Q: The target is the DUF503 domain-containing protein from Proteiniclasticum sediminis.

Target sequence: MIYAGVARIGLRAAYVRSLKEKRSIVLSLKTKVQHQFKVAVAEVEDLNQHQSIVVAVAAVSNERQRVEETLHHILDYIQDNFDVEIVREEINIEQF

Starting minibinder: DEEESGFLSKEDMAALFKAFIEQYVDAKSEIAKKYMKAKKGIKTIKEFVKALAKLVKEYEEEQ

This is the structural model for those sequences.
């Protein structure tokens, strides 16, 4: 049995002053999160807003609890490693 | 026919699925080619998560 979860995570980076600076942060976030957690990350909203970052994350496991833990660990990781505030999180988990 | 994927748009789901294929499997594999073609047909978040699970299952079976 396979569980798959998708999270939509809204972040605020109040210190960011340009789209160029935002793109660098988004690339770093995507690279580090995908490496650390074996998940896929894509920027999905607010592409023209330099202080708002919205990313979607996809994770799969044979245990539902592992999917939930991974998504929560990603939130903690982002909060611990990036100077951003998590302003929204929406999670959807389905089994197969 | 109204959008049922208020969580993510169809374009966002396709982009995330593409990122998953590129991260999870060998880009030259037949599985990568198959699912790169299939991603455009994903219309709902339920279809999206089902497709992810199928991709992982097929890839692991070929390992």
């Amino acid at each position: 049995m396979i569980y798959a979860g998708v999270a939509r995570i809204g972040l605020r980076a109040a210190y960011v002053r340009s789209l160029k600076e935002k793109r660098s942060i988004v690339l770093s976030l995507k690279t580090k999160v995908q490496h650390q957690f074996k998940v896929a990350v894509a920027e999905v909203e607010d592409l023209n807003q330099h202080q708002s970052i919205v990313v979607a994350v996809a994770a799969v496991s044979n245990e539902r609890q592992r999917v939930e833990e991974t998504l929560h660990h990603i939130l903690d990781y982002i909060q611990d490693n990036f100077d951003v505030e998590i302003v929204r999180e929406e999670i959807n988990i389905e089994q197969f | 026919d109204e959008e049922e994927s208020g969580f993510l748009s169809k374009e966002d789901m396709a982009a995330l699925f593409k990122a998953f294929i590129e991260q999870y499997v060998d880009a030259k594999s037949e599985i990568a080619k198959k699912y790169m073609k299939a991603k455009k047909g994903i219309k709902t978040i339920k279809e999206f998560v089902k497709a992810l699970a199928k991709l992982v299952k097929e890839y692991e079976e070929e390992q």

A: All structures and binding outcomes here are computed predictions, not measurements.

Q: What does the binder mutation F17L do?

A: The mutant ranks about the same, so the starting design remains the baseline. Neither side chain at this helix 1 position holds a steady target contact. Binder Q23 loses a hydrogen bond to target Q34's backbone, at no apparent cost.

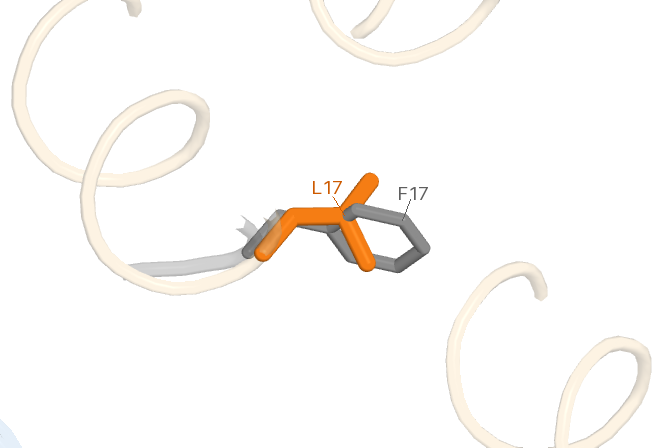
F17L, with old side chain gray and new orange; target residues, blue in close-ups, are too distant to appear. Each close-up shows one of several predicted models, with close polar atoms joined by dashes; the text goes by what most predictions agree on, which may be fewer bonds.

Q: And V49A+K50R, in helix 3?

A: This is a better predicted binder and becomes the baseline. Alanine keeps valine's contacts with target E94 and F96 but loses A4 and V6. Arginine lies against F96 as lysine did, and binder K57 gains target I2. These contacts don't clearly explain the gain, and neither mutation can be credited alone.

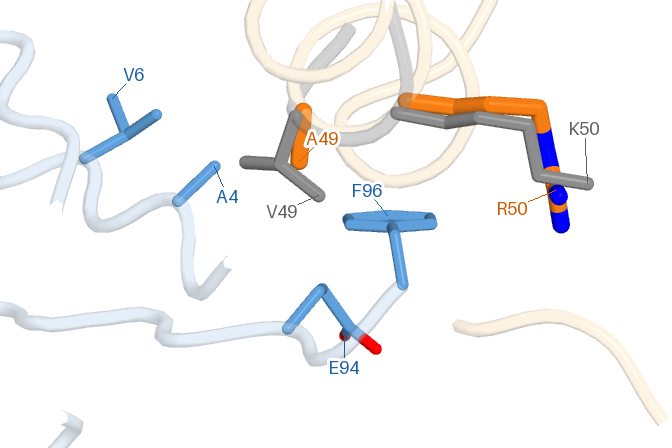
V49A+K50R with target A4, V6, E94 and F96.

Q: What about K39L+A49V?

A: It is predicted to bind far better, and both mutations carry forward. The restored valine trades target F96 for A4, V6, N92 and I93, plausibly covering the strands better than alanine. Binder D12 also gains a hydrogen bond to target E45's backbone. Position 39, in helix 2, has no steady target contact either way, but could still contribute.

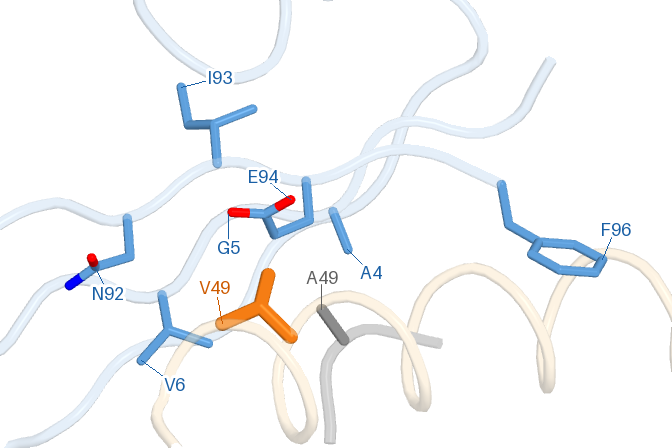
A49V with target A4, V6, N92, I93 and E94.

Q: How does A15E+L16K fare?

A: It ranks far worse, with no reliable placement on the target. In the baseline's helix 1, A15 only grazes target A42, while L16 covers V6, A40, A42, A56 and A58. Burying a charge on that nonpolar patch is the likely problem, though glutamate may add to it.

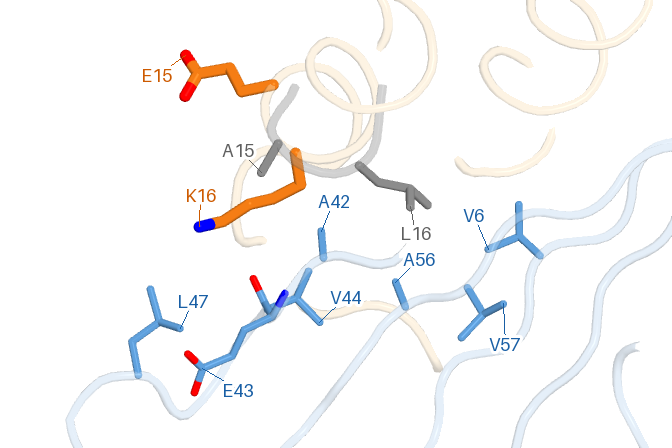
A15E+L16K laid onto the baseline pose, near target V6, A42 and A56.

Q: And A15S+F48M?

A: This is a far poorer predicted binder. Serine skims target A42 as alanine did, and methionine, in helix 3, meets target V6 more fully than phenylalanine. However, binder D12 and Q23 lose hydrogen bonds to the backbone of target E45 and K38. Perhaps the aromatic ring supports the binder's own core.

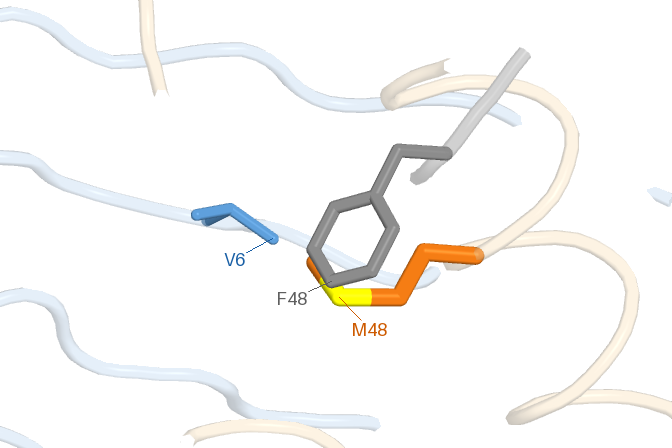
F48M beside target V6.

Q: What happens with L16N+L52V?

A: The mutant is predicted to bind far worse, and its position is uncertain. Asparagine brings a short polar group to leucine's nonpolar patch, where it probably lacks hydrogen-bond partners. Binder L52, in helix 3, only brushes target A4, V6 and A58, but shortening it could also matter.

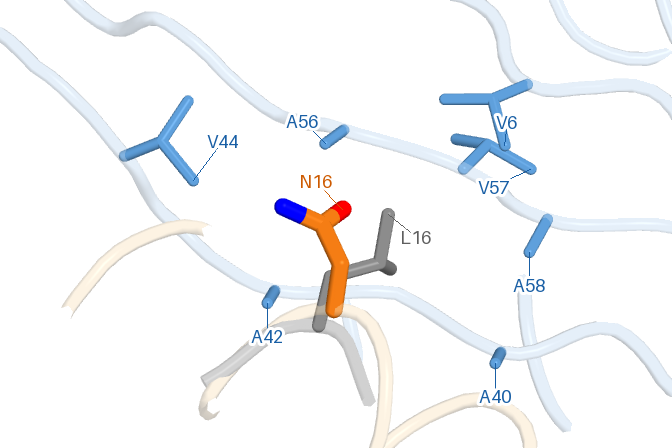
L16N laid onto the baseline pose, near target V6, A40, A42, A56 and A58.

Q: What about G6S+F17L?

A: It ranks better and takes over as the baseline. Serine, in the binder's N-terminal loop, grazes target R8 just as glycine did, and L17 has no steady target contact, so contacts offer no explanation. F17L alone changed little earlier, which hints at serine, though the background differed.

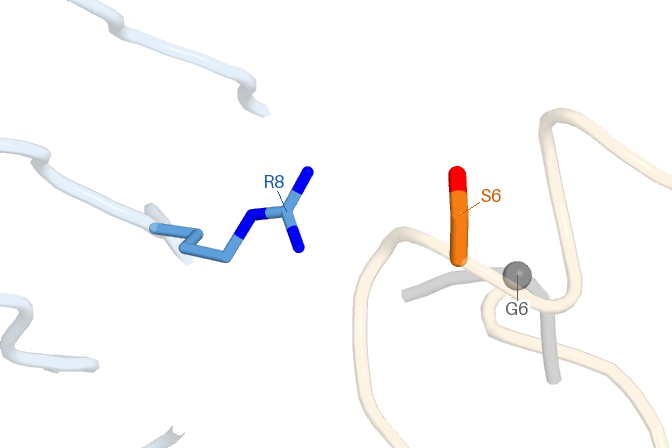
G6S beside target R8.

Q: And A15Q+L16Q?

A: Here the design ranks far worse, without a dependable binding position. Binder A15 is peripheral, while L16 rests on target alanines and valines, now including V57. Glutamine is uncharged, so polarity itself seems unwelcome there, although L16 never changes alone in these comparisons.

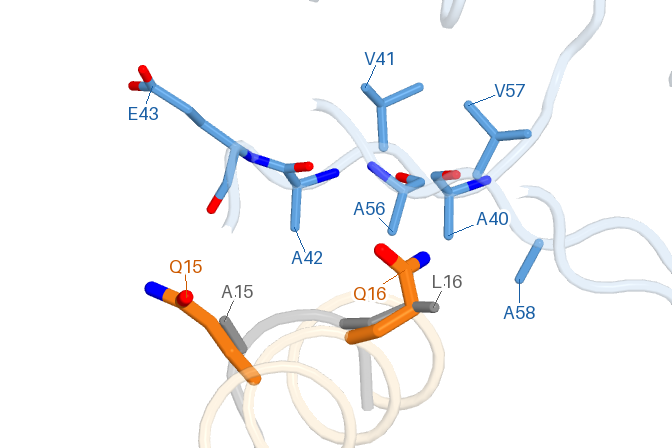
A15Q+L16Q laid onto the baseline pose, near target A40, A42, A56, V57 and A58.

Q: How does V49R+E60Y do?

A: It is a far poorer predicted binder, with no trustworthy docking. Binder V49 fits against target A4, G5, V6 and N92 to E94, probably too snugly for a long, charged arginine. Binder E60, further along helix 3, hardly reaches target I2, but tyrosine's effect cannot be separated.

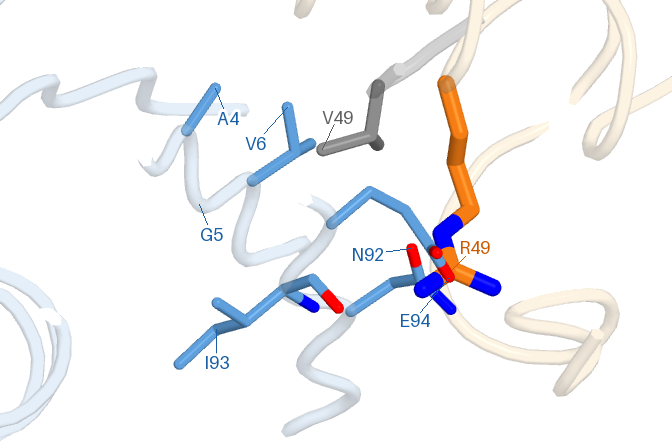
V49R laid onto the baseline pose, near target A4, V6, N92 and E94.

Q: And I45A+K54M?

A: This pair in helix 3 is predicted to bind far worse. Isoleucine sits against target N92, which alanine scarcely reaches, while methionine keeps lysine's contact with target F96. Lost bulk at 45 is a plausible cause, though the lost charge at 54 may count too.

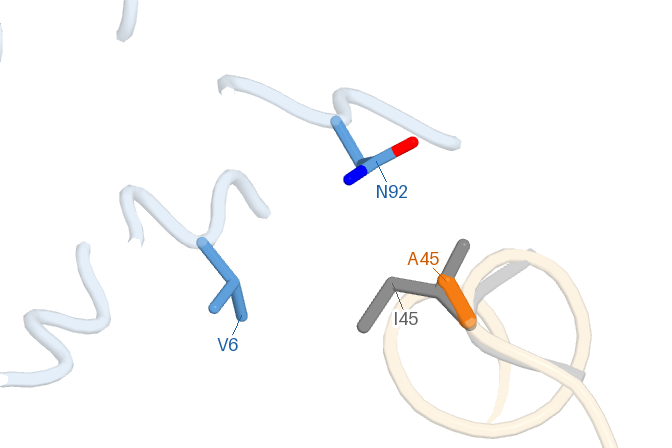
I45A with target V6 and N92.

Q: What does F7Y+A15I do?

A: It ranks about level, and the baseline stays. In the binder's loop, tyrosine retains contact with target R8 and E90 and hydrogen-bonds to N92, but loses I91 and a backbone hydrogen bond to R8. Those changes may cancel. Isoleucine only skims target A42 and E43.

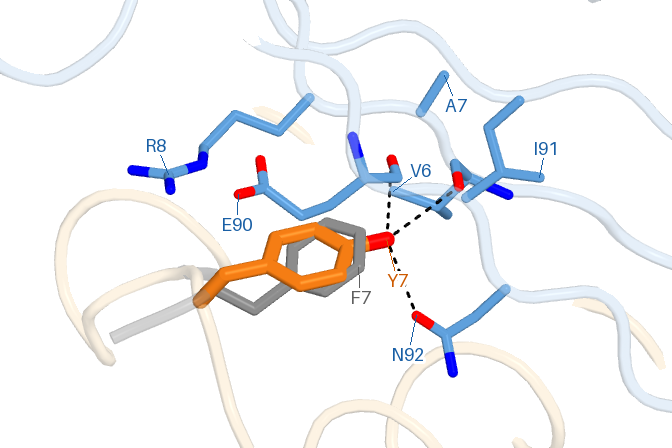
F7Y with target R8, E90, I91 and N92.

Q: And Y24N?

A: The mutant ranks far worse. Tyrosine, in helix 1, hydrogen-bonds to target K38's backbone and leans on V60, whereas asparagine merely brushes Q34, presumably too short for either role. The binder shifts, and its D12 swaps the hydrogen bond to target E45 for a salt bridge with R8. This single mutation shows that Y24 matters to the prediction.

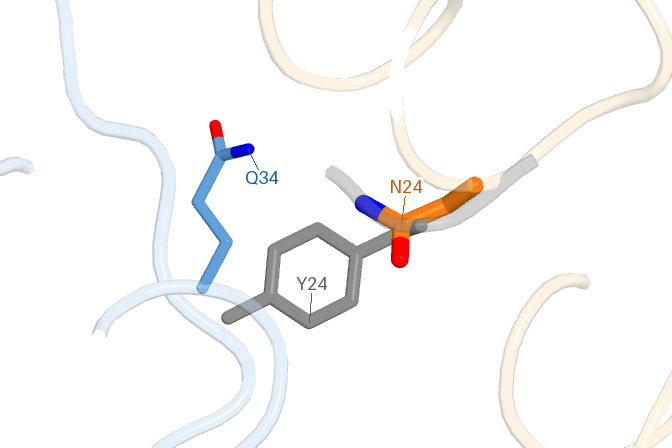
Y24N near target Q34, with the old binder laid onto the new pose.

Q: What about F20P+I45L?

A: It is predicted to bind far worse and cannot be placed reliably. Binder F20 covers target A40, A58 and V60. Proline removes that ring and probably distorts helix 1. Replacing I45, which meets target N92, is chemically milder, but not necessarily harmless.

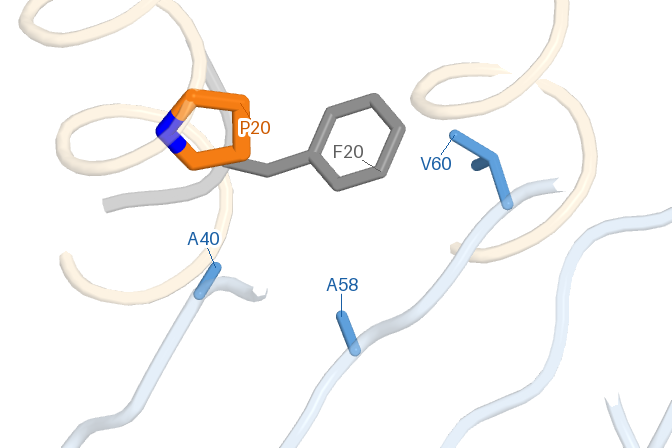
F20P with target A40, A58 and V60.

Q: How does S6D fare?

A: It is a better predicted binder and becomes the baseline. Serine's faint contact with target R8 disappears, and aspartate holds no steady contact, but binder L8 now lies against R8. The loop may settle differently, or its added negative charge may suit the nearby arginine, although no salt bridge appears.

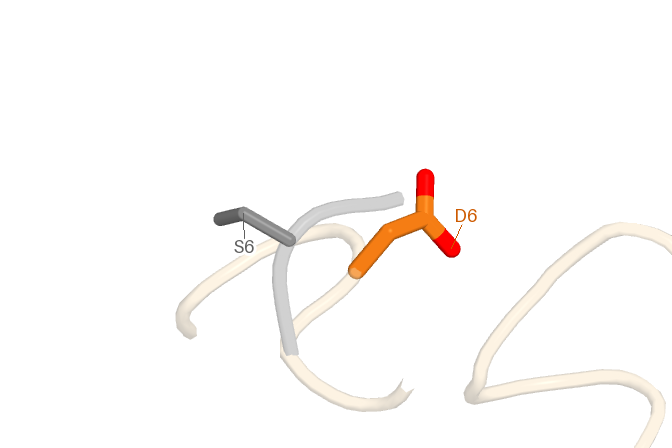
S6D, with the old binder laid onto the new pose and no target residue close enough to draw.

Q: And L8M?

A: That ranks worse. Leucine's firm contact with target R8 gives way to glancing ones with R8, V44 and A56, while binder F7 loses target V6, I91 and N92. Branched leucine may hold the loop in place better than flexible methionine.

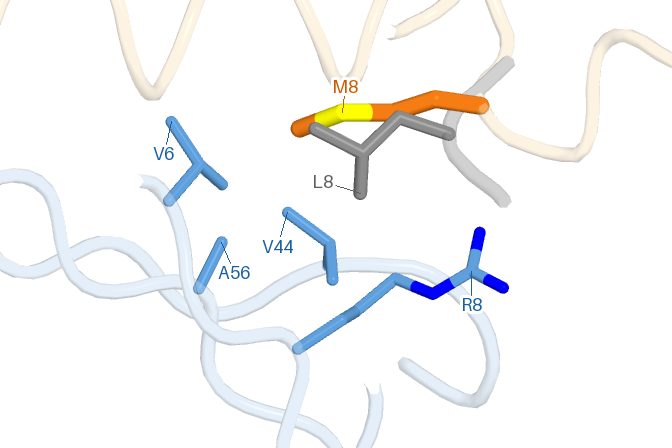
L8M with target V6, R8, V44 and A56.

Q: What happens with F20L+E60I?

A: The result is a far poorer predicted binder, with no credible placement. Leucine is nonpolar and suits a helix, yet may be too small to replace phenylalanine across target A40, A58 and V60. Binder E60 only grazes target I2, but both mutants replacing it rank far worse, so its role stays open.

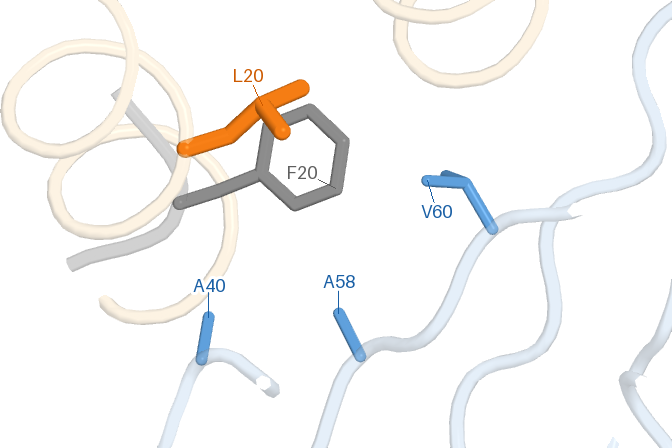
F20L laid onto the baseline pose, near target A40, A58 and V60.

Q: And F7A+K46R?

A: It is predicted to bind far worse. Phenylalanine spans target V6, R8, E90, I91 and N92, while alanine just brushes R8. In helix 3, arginine turns lysine's contact with target E94 into a salt bridge, which apparently cannot offset losing the ring.

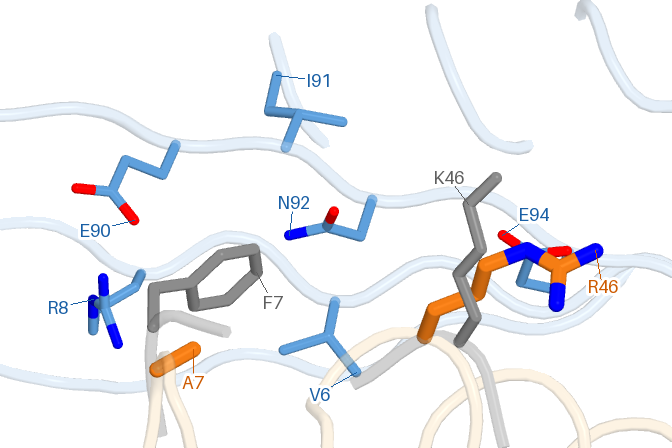
F7A+K46R with target V6, R8, E90, I91, N92 and E94.

Q: Which design ranks best overall?

A: The baseline reached with S6D, a far better predicted binder than the start, with a confidently modelled interface. Its net mutations are G6D+F17L+K39L+K50R.

Final sequence: DEEESDFLSKEDMAALLKAFIEQYVDAKSEIAKKYMKALKGIKTIKEFVRALAKLVKEYEEEQ

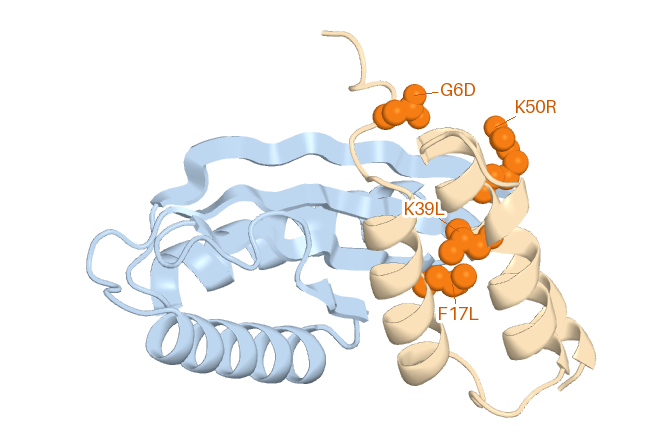
The final complex, target pale blue and binder pale orange, with side chains differing from the start as orange spheres.

Q: What does this target want from a binder?

A: The predictions favor nonpolar cover for its strands: binder L16 over target V6, A42, A56 and A58, F20 over A40 and V60, compact V49 against A4 and V6, and I45 beside N92. They also favor hydrogen bonds to the target's backbone, from binder Y24 to K38 and D12 to E45. The binder's loop does best with aspartate at 6, an aromatic ring at 7 and leucine at 8, near target R8.

They disfavor shortening binder Y24 and putting methionine at 8. Paired mutations also suggest avoiding polar residues at 16, arginine at 49, methionine at 48, and smaller side chains at 7, 20 or 45. A new salt bridge seems a poor trade for a well-fitted aromatic ring.